Improving an antibody against a MoaD/ThiS family protein

The target, a MoaD/ThiS family protein from a Deltaproteobacteria bacterium: MWRSSWPTMTRSRKVKVKIKFFAGLRKFSPDGDGFGELSIEDDSTVADILKALKVPPEKPSIILINGVHGDRDSSINDGDTISVFPPVAGG

The starting antibody Fv: VH: QVQLQESGPGLVAPSQSLSITCTVSGFSLTSSNINWVRQPPGKGLEWLGMIIIGGRTYYNSALKSRLSISKDNSKSQVFLKMNSLHTDDTARYYCARMDVKDEMYWGQGTTLTVSS VL: DIVLTQSPASLSASVGETVTITCRASGNIVIPLAWYQQKQGKSPQLLVYYTNNLADGVPSRFSGSGSGTQYSLKINSLQPDDFGSYYCQHQLKVPYTFGGGTKLEIK

Here is the predicted structure of the unmutated complex.
Amino acid sequence: MWRSSWPTMTRSRKVKVKIKFFAGLRKFSPDGDGFGELSIEDDSTVADILKALKVPPEKPSIILINGVHGDRDSSINDGDTISVFPPVAGG
Amino acid sequence: QVQLQESGPGLVAPSQSLSITCTVSGFSLTSSNINWVRQPPGKGLEWLGMIIIGGRTYYNSALKSRLSISKDNSKSQVFLKMNSLHTDDTARYYCARMDVKDEMYWGQGTTLTVSS
Amino acid sequence: DIVLTQSPASLSASVGETVTITCRASGNIVIPLAWYQQKQGKSPQLLVYYTNNLADGVPSRFSGSGSGTQYSLKINSLQPDDFGSYYCQHQLKVPYTFGGGTKLEIK
């Protein structure tokens, strides 16, 4: 009898997000090409993703989630695409 | 071999509603976003909206009040609905897969004519 | 919304010539930009993504470049198969708008 057939309360769920880094931030992507997928806890924020990828906190300036303005405190949903840009001139 | 096929009514009267189905194969709707784009005869491309992997939708603000996008992952289908049609909505309608690198793979499109 | 202004709107050229098509973005935002080719009666086909990356199977005579608000598609040594319409598209923020298009015709 397999006891794992009982409902088990999990502490957290993983979600998959797509990440895009632009300009000089491209090196922080998982493969260094500016793109990637990341599994992270479902209660994560953009800041948590940036920390996991070791992005210096001062480098990002513009954050978009699915093409809509976001910020470091924005929540993450499964299948979200996060776009991260450095400071831009005249901005 | 990624494929997207649009299927729609072809001809619709003004003030009625449009419903177009995009059937996909060669990839899963759980791994890719789907965009909708239209092109009026002899004119350019207009982005209509998208549905992302998790089911959230985003729309062109000029058309938002009339558009609805939904999907059924198990049937590999994405649906575009547009209400209150007028002749300016005459166009070829495309669905397109957007992968992680923003490469878009287009269906063949289906023509909608809005005419009485 | 970000407006993309393509120029020229139409262009006549001969096989073997080199042409350049431009796409100017409104404002001063750095944008990810794609280029598409559309033959008469066909769906658009991706040529370039992310400003300067060629899509799989696209000949190396195509190249994309640009930054900031100015972007270009260059086609070296035009071939008969290259005639058609070309569109730029940004993928920075919704709506993911397209340029007005450039029709490339044989001279």

HC and LC mark the antibody's heavy and light chains, each numbered sequentially. All structures and outcomes here are computational predictions, and none comes from an assay.

The site spans target strands carrying K18, K20, F22, F35, I62, L64 and F85, along with neighbouring loops. Initially, HC CDR-H3 lies over target K18, K20 and F35, while the LC meets the hydrophobic residues F22, L64 and F85. HC CDR-H2 and LC CDR-L3 share the target's N66–V68 loop.

Problem. In the starting design, HC R56 grazes target N66, N77 and D80. HC K101 forms a salt bridge with target D33 and rests on F35, and LC L92 lies against target L64 and F85. What does HC R56Q + HC K101F + LC L92Y do?

Solution. The variant is less likely to bind, by the model, which cannot place it with confidence. Removing positive charges near target aspartates may hurt, but the substitutions cannot be judged separately.

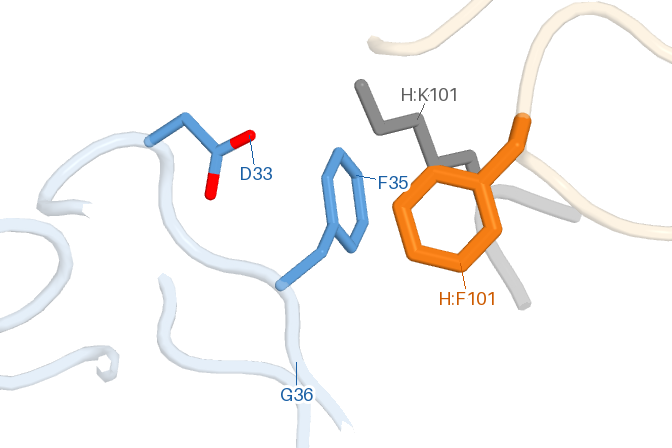
HC K101F near target D33, F35 and G36, overlaid on the earlier pose, with the old side chain gray, the new one orange and target residues blue. Each close-up shows one of several predicted models, with close polar atoms joined by dashes; the description keeps to bonds found in a majority of the models.

Problem. LC Y50, in CDR-L2, sits against target F22, R26 and F35. How does LC Y50K compare with the starting design?

Solution. Predicted affinity is lower, and no reliable pose emerges. Lysine probably cannot replace a ring's broad contact with the phenylalanines, and its charge may be unwelcome near target R26.

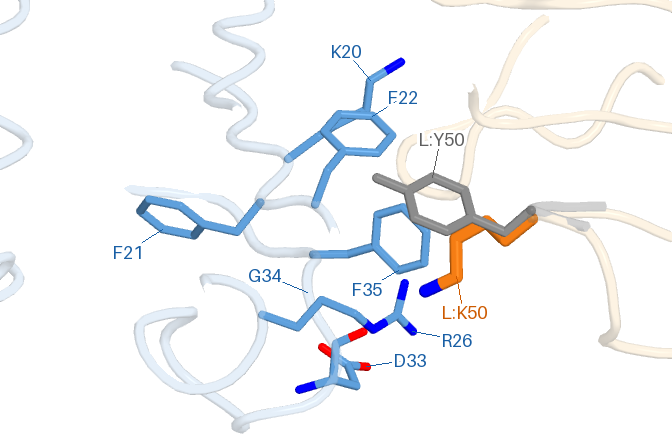
LC Y50K overlaid on the earlier pose, near target F22, R26 and F35.

Problem. HC Y58, in CDR-H2, hydrogen-bonds to target N66 and leans on N66 and V68. What follows from HC Y58G?

Solution. This substitution is predicted to diminish binding, and the pose becomes uncertain. Glycine supplies neither ring nor hydroxyl, which likely weakens the hold on the target loop.

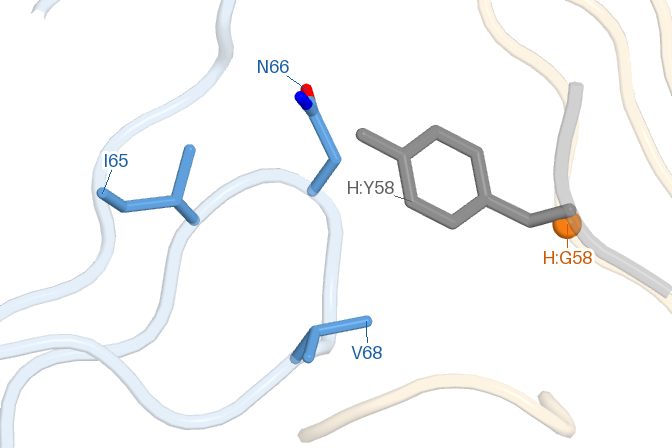
HC Y58G overlaid on the earlier pose, near target I65, N66 and V68.

Problem. LC L92, in CDR-L3, contacts target L64 and F85. What happens with LC L92F alone?

Solution. Predicted affinity is far higher, and this becomes the best design so far. Phenylalanine meets the same target residues, so the gain probably comes from its larger, flat surface covering this hydrophobic patch more fully.

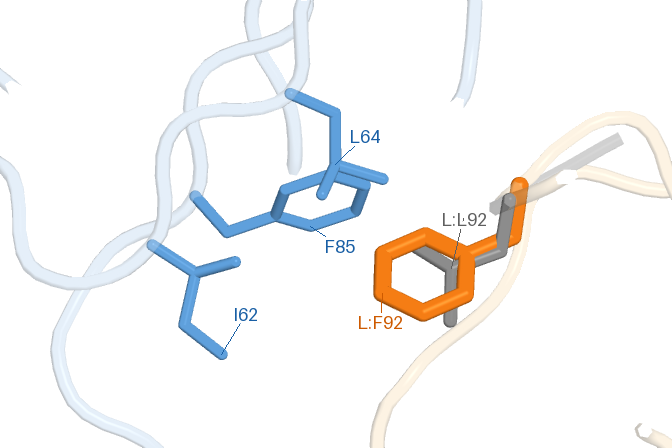
LC L92F beside target I62, L64 and F85.

Problem. HC G54, in CDR-H2, skims target D78 and G79. LC G27 has no stable target contact, and LC V30 now only brushes target F85. How does HC G54H + LC G27N + LC V30F fare?

Solution. By the model, it is far less likely to bind. Yet HC H54 lies against target G79 and hydrogen-bonds to D80, LC F30 reaches target I62 and F85, and LC N27 stays clear. These contacts do not explain the loss. Replacing glycines might strain the antibody's loops.

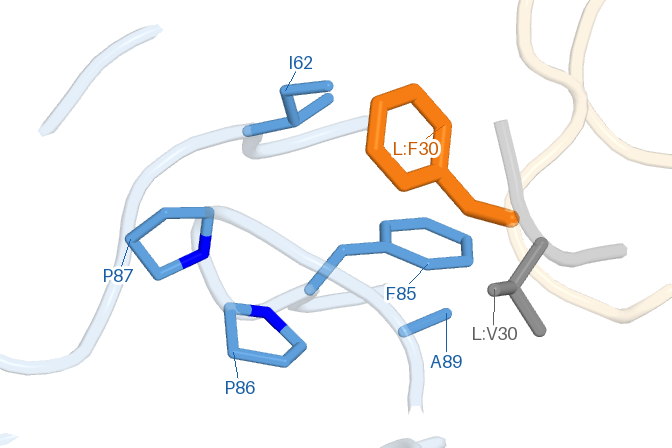
LC V30F near target I62, F85, P86, P87 and A89.

Problem. LC V94, in CDR-L3, rests on target G67, and their backbones share a hydrogen bond. What is the effect of LC V94L?

Solution. It is predicted to boost binding and joins LC F92 in the best design so far. Both interactions with target G67 persist. Leucine may fit the loop more snugly, though the contacts show no clear cause.

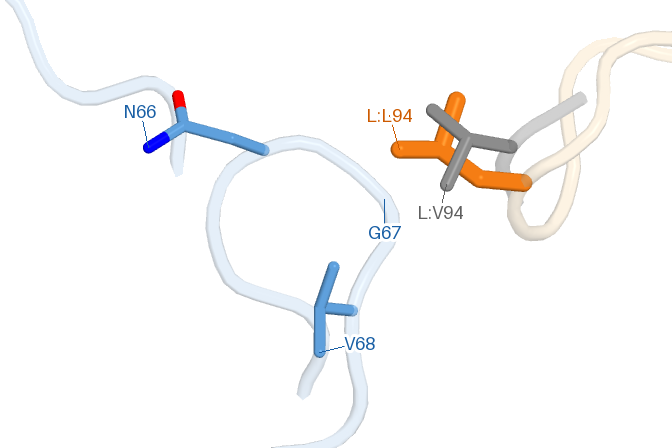
LC V94L beside target N66, G67 and V68.

Problem. HC S32, in CDR-H1, makes only glancing contact with target K18. What does HC S32D change?

Solution. Predicted affinity is about the same, so serine stays. The aspartate does form a salt bridge with target K18, but the cost of taking charged groups out of water may cancel their attraction.

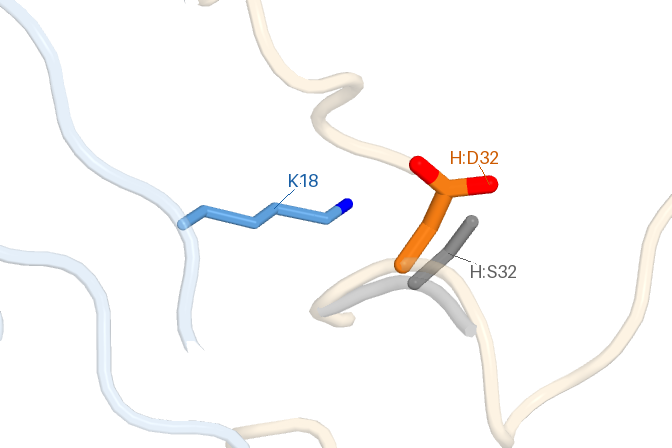
HC S32D beside target K18.

Problem. HC I52, in CDR-H2, presses against target N66. How does HC I52M perform?

Solution. Binding is predicted to diminish sharply, and the model finds no dependable pose. Both residues are hydrophobic, so shape probably matters here: compact, branched isoleucine may brace the target loop in a way that flexible methionine cannot.

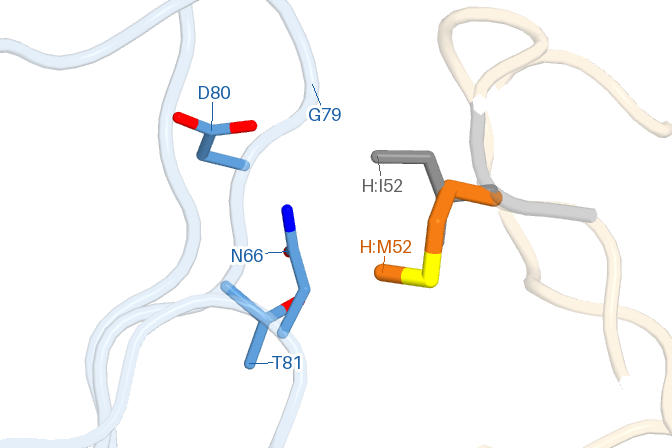
HC I52M near target N66, G79, D80 and T81.

Problem. HC S32 grazes target K18, LC N52 makes no lasting target contact, and LC K93 lightly touches target L64 and G67. What comes of HC S32Y + LC N52D + LC K93I?

Solution. The variant is more likely to bind, by the model, and all three substitutions carry forward. LC I93 settles against target H69, while HC Y32 still only grazes target K18 and LC D52 remains clear. A nonpolar residue may suit the edge of the hydrophobic patch better than lysine, but its contribution is not isolated.

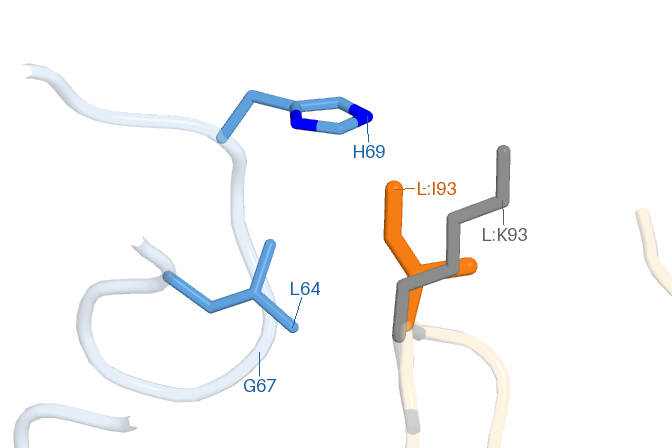
LC K93I near target L64, G67 and H69.

Problem. HC I53 contacts target G79, HC V100 now lies across target K18, K20 and F35, and LC P32 meets target F22 and F85. What does HC I53T + HC V100I + LC P32L do?

Solution. Predicted affinity rises, making this the best design so far. HC I100 keeps valine's partners and adds a backbone hydrogen bond to target K20. LC L32 retains target F22 and F85, LC V30 gains firmer contact with F85, and HC T53 only skims target K18 and G79. Closer packing along the strands is a plausible reason, though the credit belongs to the set.

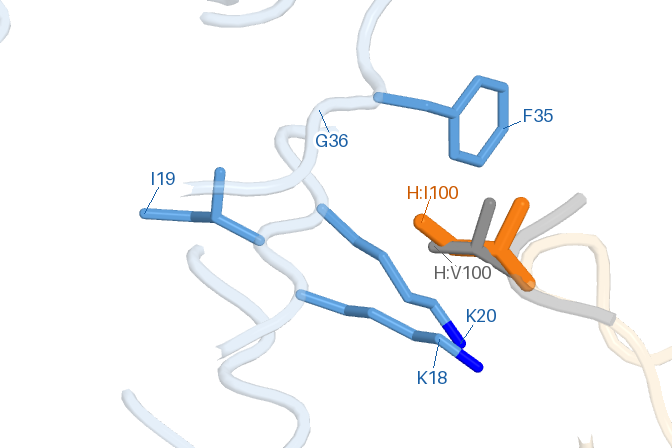
HC V100I near target K18, I19, K20, F35 and G36.

Problem. HC G54 brushes target D78 and G79, HC Y58 holds target N66 and V68, and LC L94 is backbone-bonded to target G67. How does HC G54T + HC Y58A + LC L94F compare?

Solution. Predicted affinity falls steeply. HC T54 meets target G79, LC F94 keeps its bond and reaches target N66, and HC R56 gains a salt bridge with target D80. However, HC A58 loses contact, HC M50 leaves target N66, and HC S31 loses its backbone hydrogen bond to target K18. Removing the tyrosine is a likely contributor, given the result for HC Y58G.

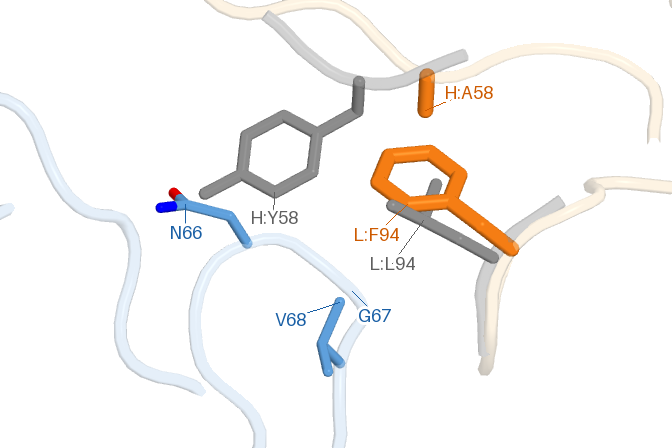
LC L94F and HC Y58A near target N66, G67 and V68.

Problem. HC D102, in CDR-H3, forms a salt bridge with target K20. What happens with HC D102Q?

Solution. The model rates it less likely to bind. Glutamine makes only faint contact with target K20, suggesting that aspartate's charge, its shorter reach, or both are useful here.

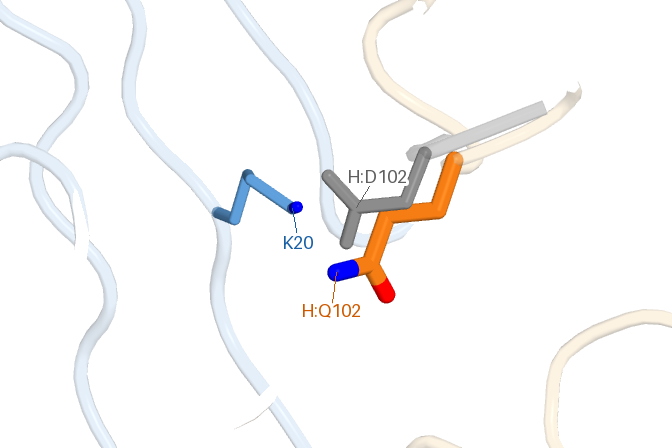
HC D102Q beside target K20.

Problem. HC S31 makes a backbone hydrogen bond to target K18. LC L32 contacts target F22 and F85, and LC F92 now spans target I62, L64 and F85. What results from HC S31N + LC L32F + LC F92M?

Solution. The combination is predicted to diminish binding. HC N31 and LC F32 preserve their predecessors' contacts, but LC M92 retains only target L64. Reduced coverage of the hydrophobic patch is a reasonable suspect, although the other substitutions may contribute.

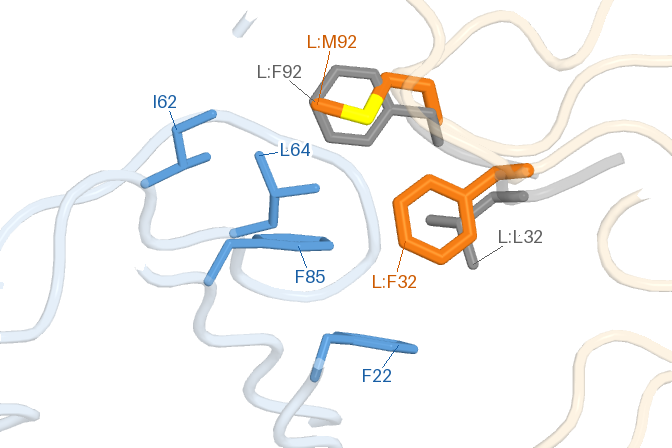
LC F92M and LC L32F near target F22, I62, L64 and F85.

Problem. HC G54 skims target D78 and G79, LC Y50 rests on target F22 and F35, and LC F92 covers target I62, L64 and F85. How does HC G54V + LC Y50N + LC F92A fare?

Solution. This variant is much less likely to bind, by the model. HC V54 presses on target D78 and G79, but HC I52 loses target N66. LC N50 just brushes target F22, and LC A92 just brushes L64 and G67. Giving up both aromatic rings probably leaves much of the hydrophobic surface uncovered.

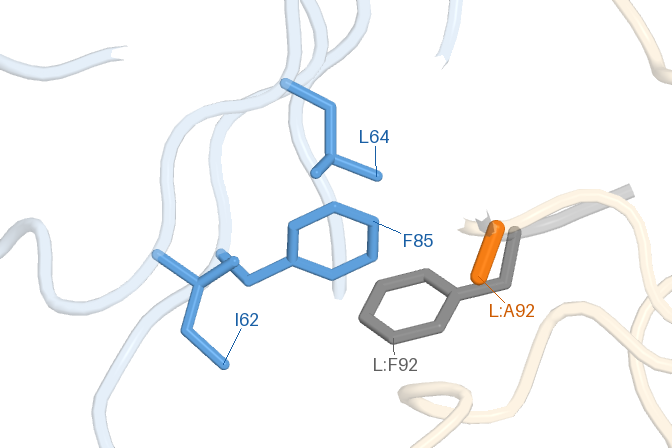
LC F92A near target I62, L64 and F85.

Problem. HC D102 pairs with target K20 through a salt bridge. What is the effect of HC D102E?

Solution. Predicted affinity is lower, even though the salt bridge survives. Charge alone therefore seems insufficient. Glutamate and glutamine are both longer than aspartate, which may hold the pairing in a better geometry.

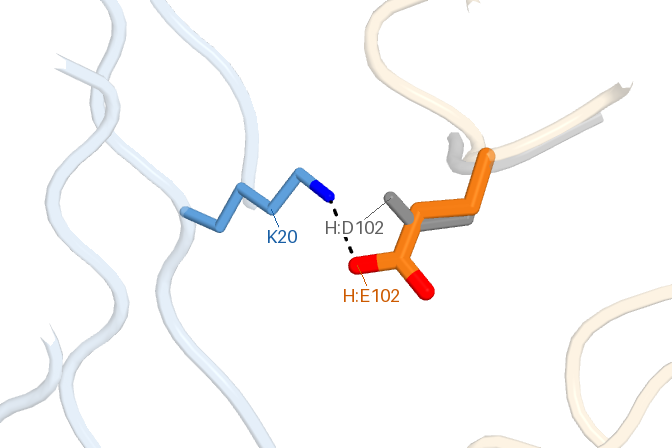
HC D102E beside target K20.

Problem. HC G54 grazes target D78 and G79, LC F92 lies on target I62, L64 and F85, and LC Y96 lightly touches target N66 and G67. What does HC G54M + LC F92Y + LC Y96M do?

Solution. Binding is predicted to weaken. HC M54 meets target D78, LC Y92 keeps phenylalanine's partners, and LC M96 loses contact. Elsewhere, HC I52 leaves target N66 and HC I100 loses its backbone bond to target K20. A side chain at HC 54 may shift the heavy chain's fit, but no variant tests that alone.

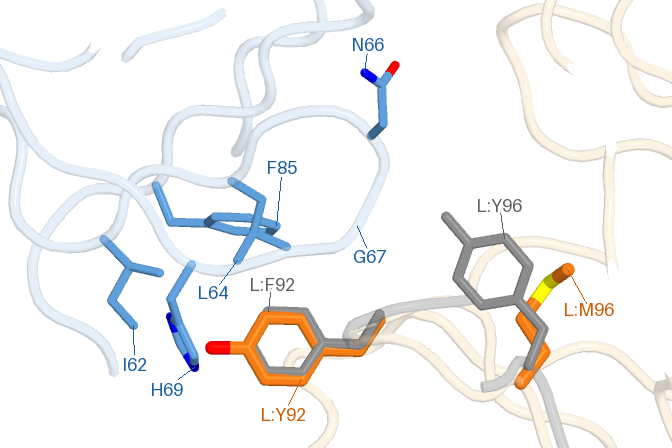
LC F92Y and LC Y96M near target I62, L64, N66, G67, H69 and F85.

The best design overall carries HC S32Y + I53T + V100I and LC P32L + N52D + L92F + K93I + V94L. Its predicted affinity is far higher than the starting design's, and its interface is modelled with confidence.

Its sequence: VH: QVQLQESGPGLVAPSQSLSITCTVSGFSLTSYNINWVRQPPGKGLEWLGMIITGGRTYYNSALKSRLSISKDNSKSQVFLKMNSLHTDDTARYYCARMDIKDEMYWGQGTTLTVSS VL: DIVLTQSPASLSASVGETVTITCRASGNIVILLAWYQQKQGKSPQLLVYYTDNLADGVPSRFSGSGSGTQYSLKINSLQPDDFGSYYCQHQFILPYTFGGGTKLEIK

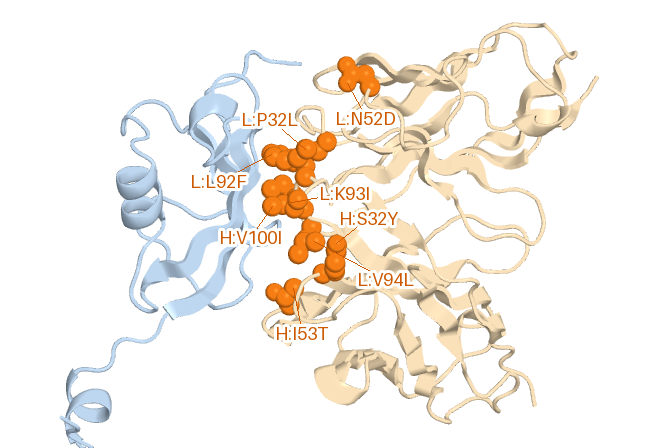
The final complex, with the target pale blue, the antibody pale orange and side chains that differ from the start as orange spheres.

The predictions favor broad nonpolar coverage of the target's hydrophobic residues. Phenylalanine at LC 92, over target I62, L64 and F85, gives the largest gain from a single substitution. Tyrosine at LC 50 suits target F22 and F35. Leucine at LC 32 and isoleucine at LC 93 extend this nonpolar surface, though each arrives as part of a set.

At the target's N66–V68 loop, the model favors isoleucine at HC 52, tyrosine at HC 58 and leucine at LC 94, with its backbone bond to G67. At the target's lysines, it favors aspartate at HC 102 for K20, and the best design adds backbone bonds from HC S31 to K18 and from HC I100 to K20.

The predictions argue against removing the aromatic rings at LC 50, LC 92 and HC 58, putting methionine at HC 52, or lengthening HC 102. Glycine is the safer choice at HC 54, since every variant replacing it fares worse, albeit always with other substitutions present. An added salt bridge or extra contact does not by itself raise predicted affinity.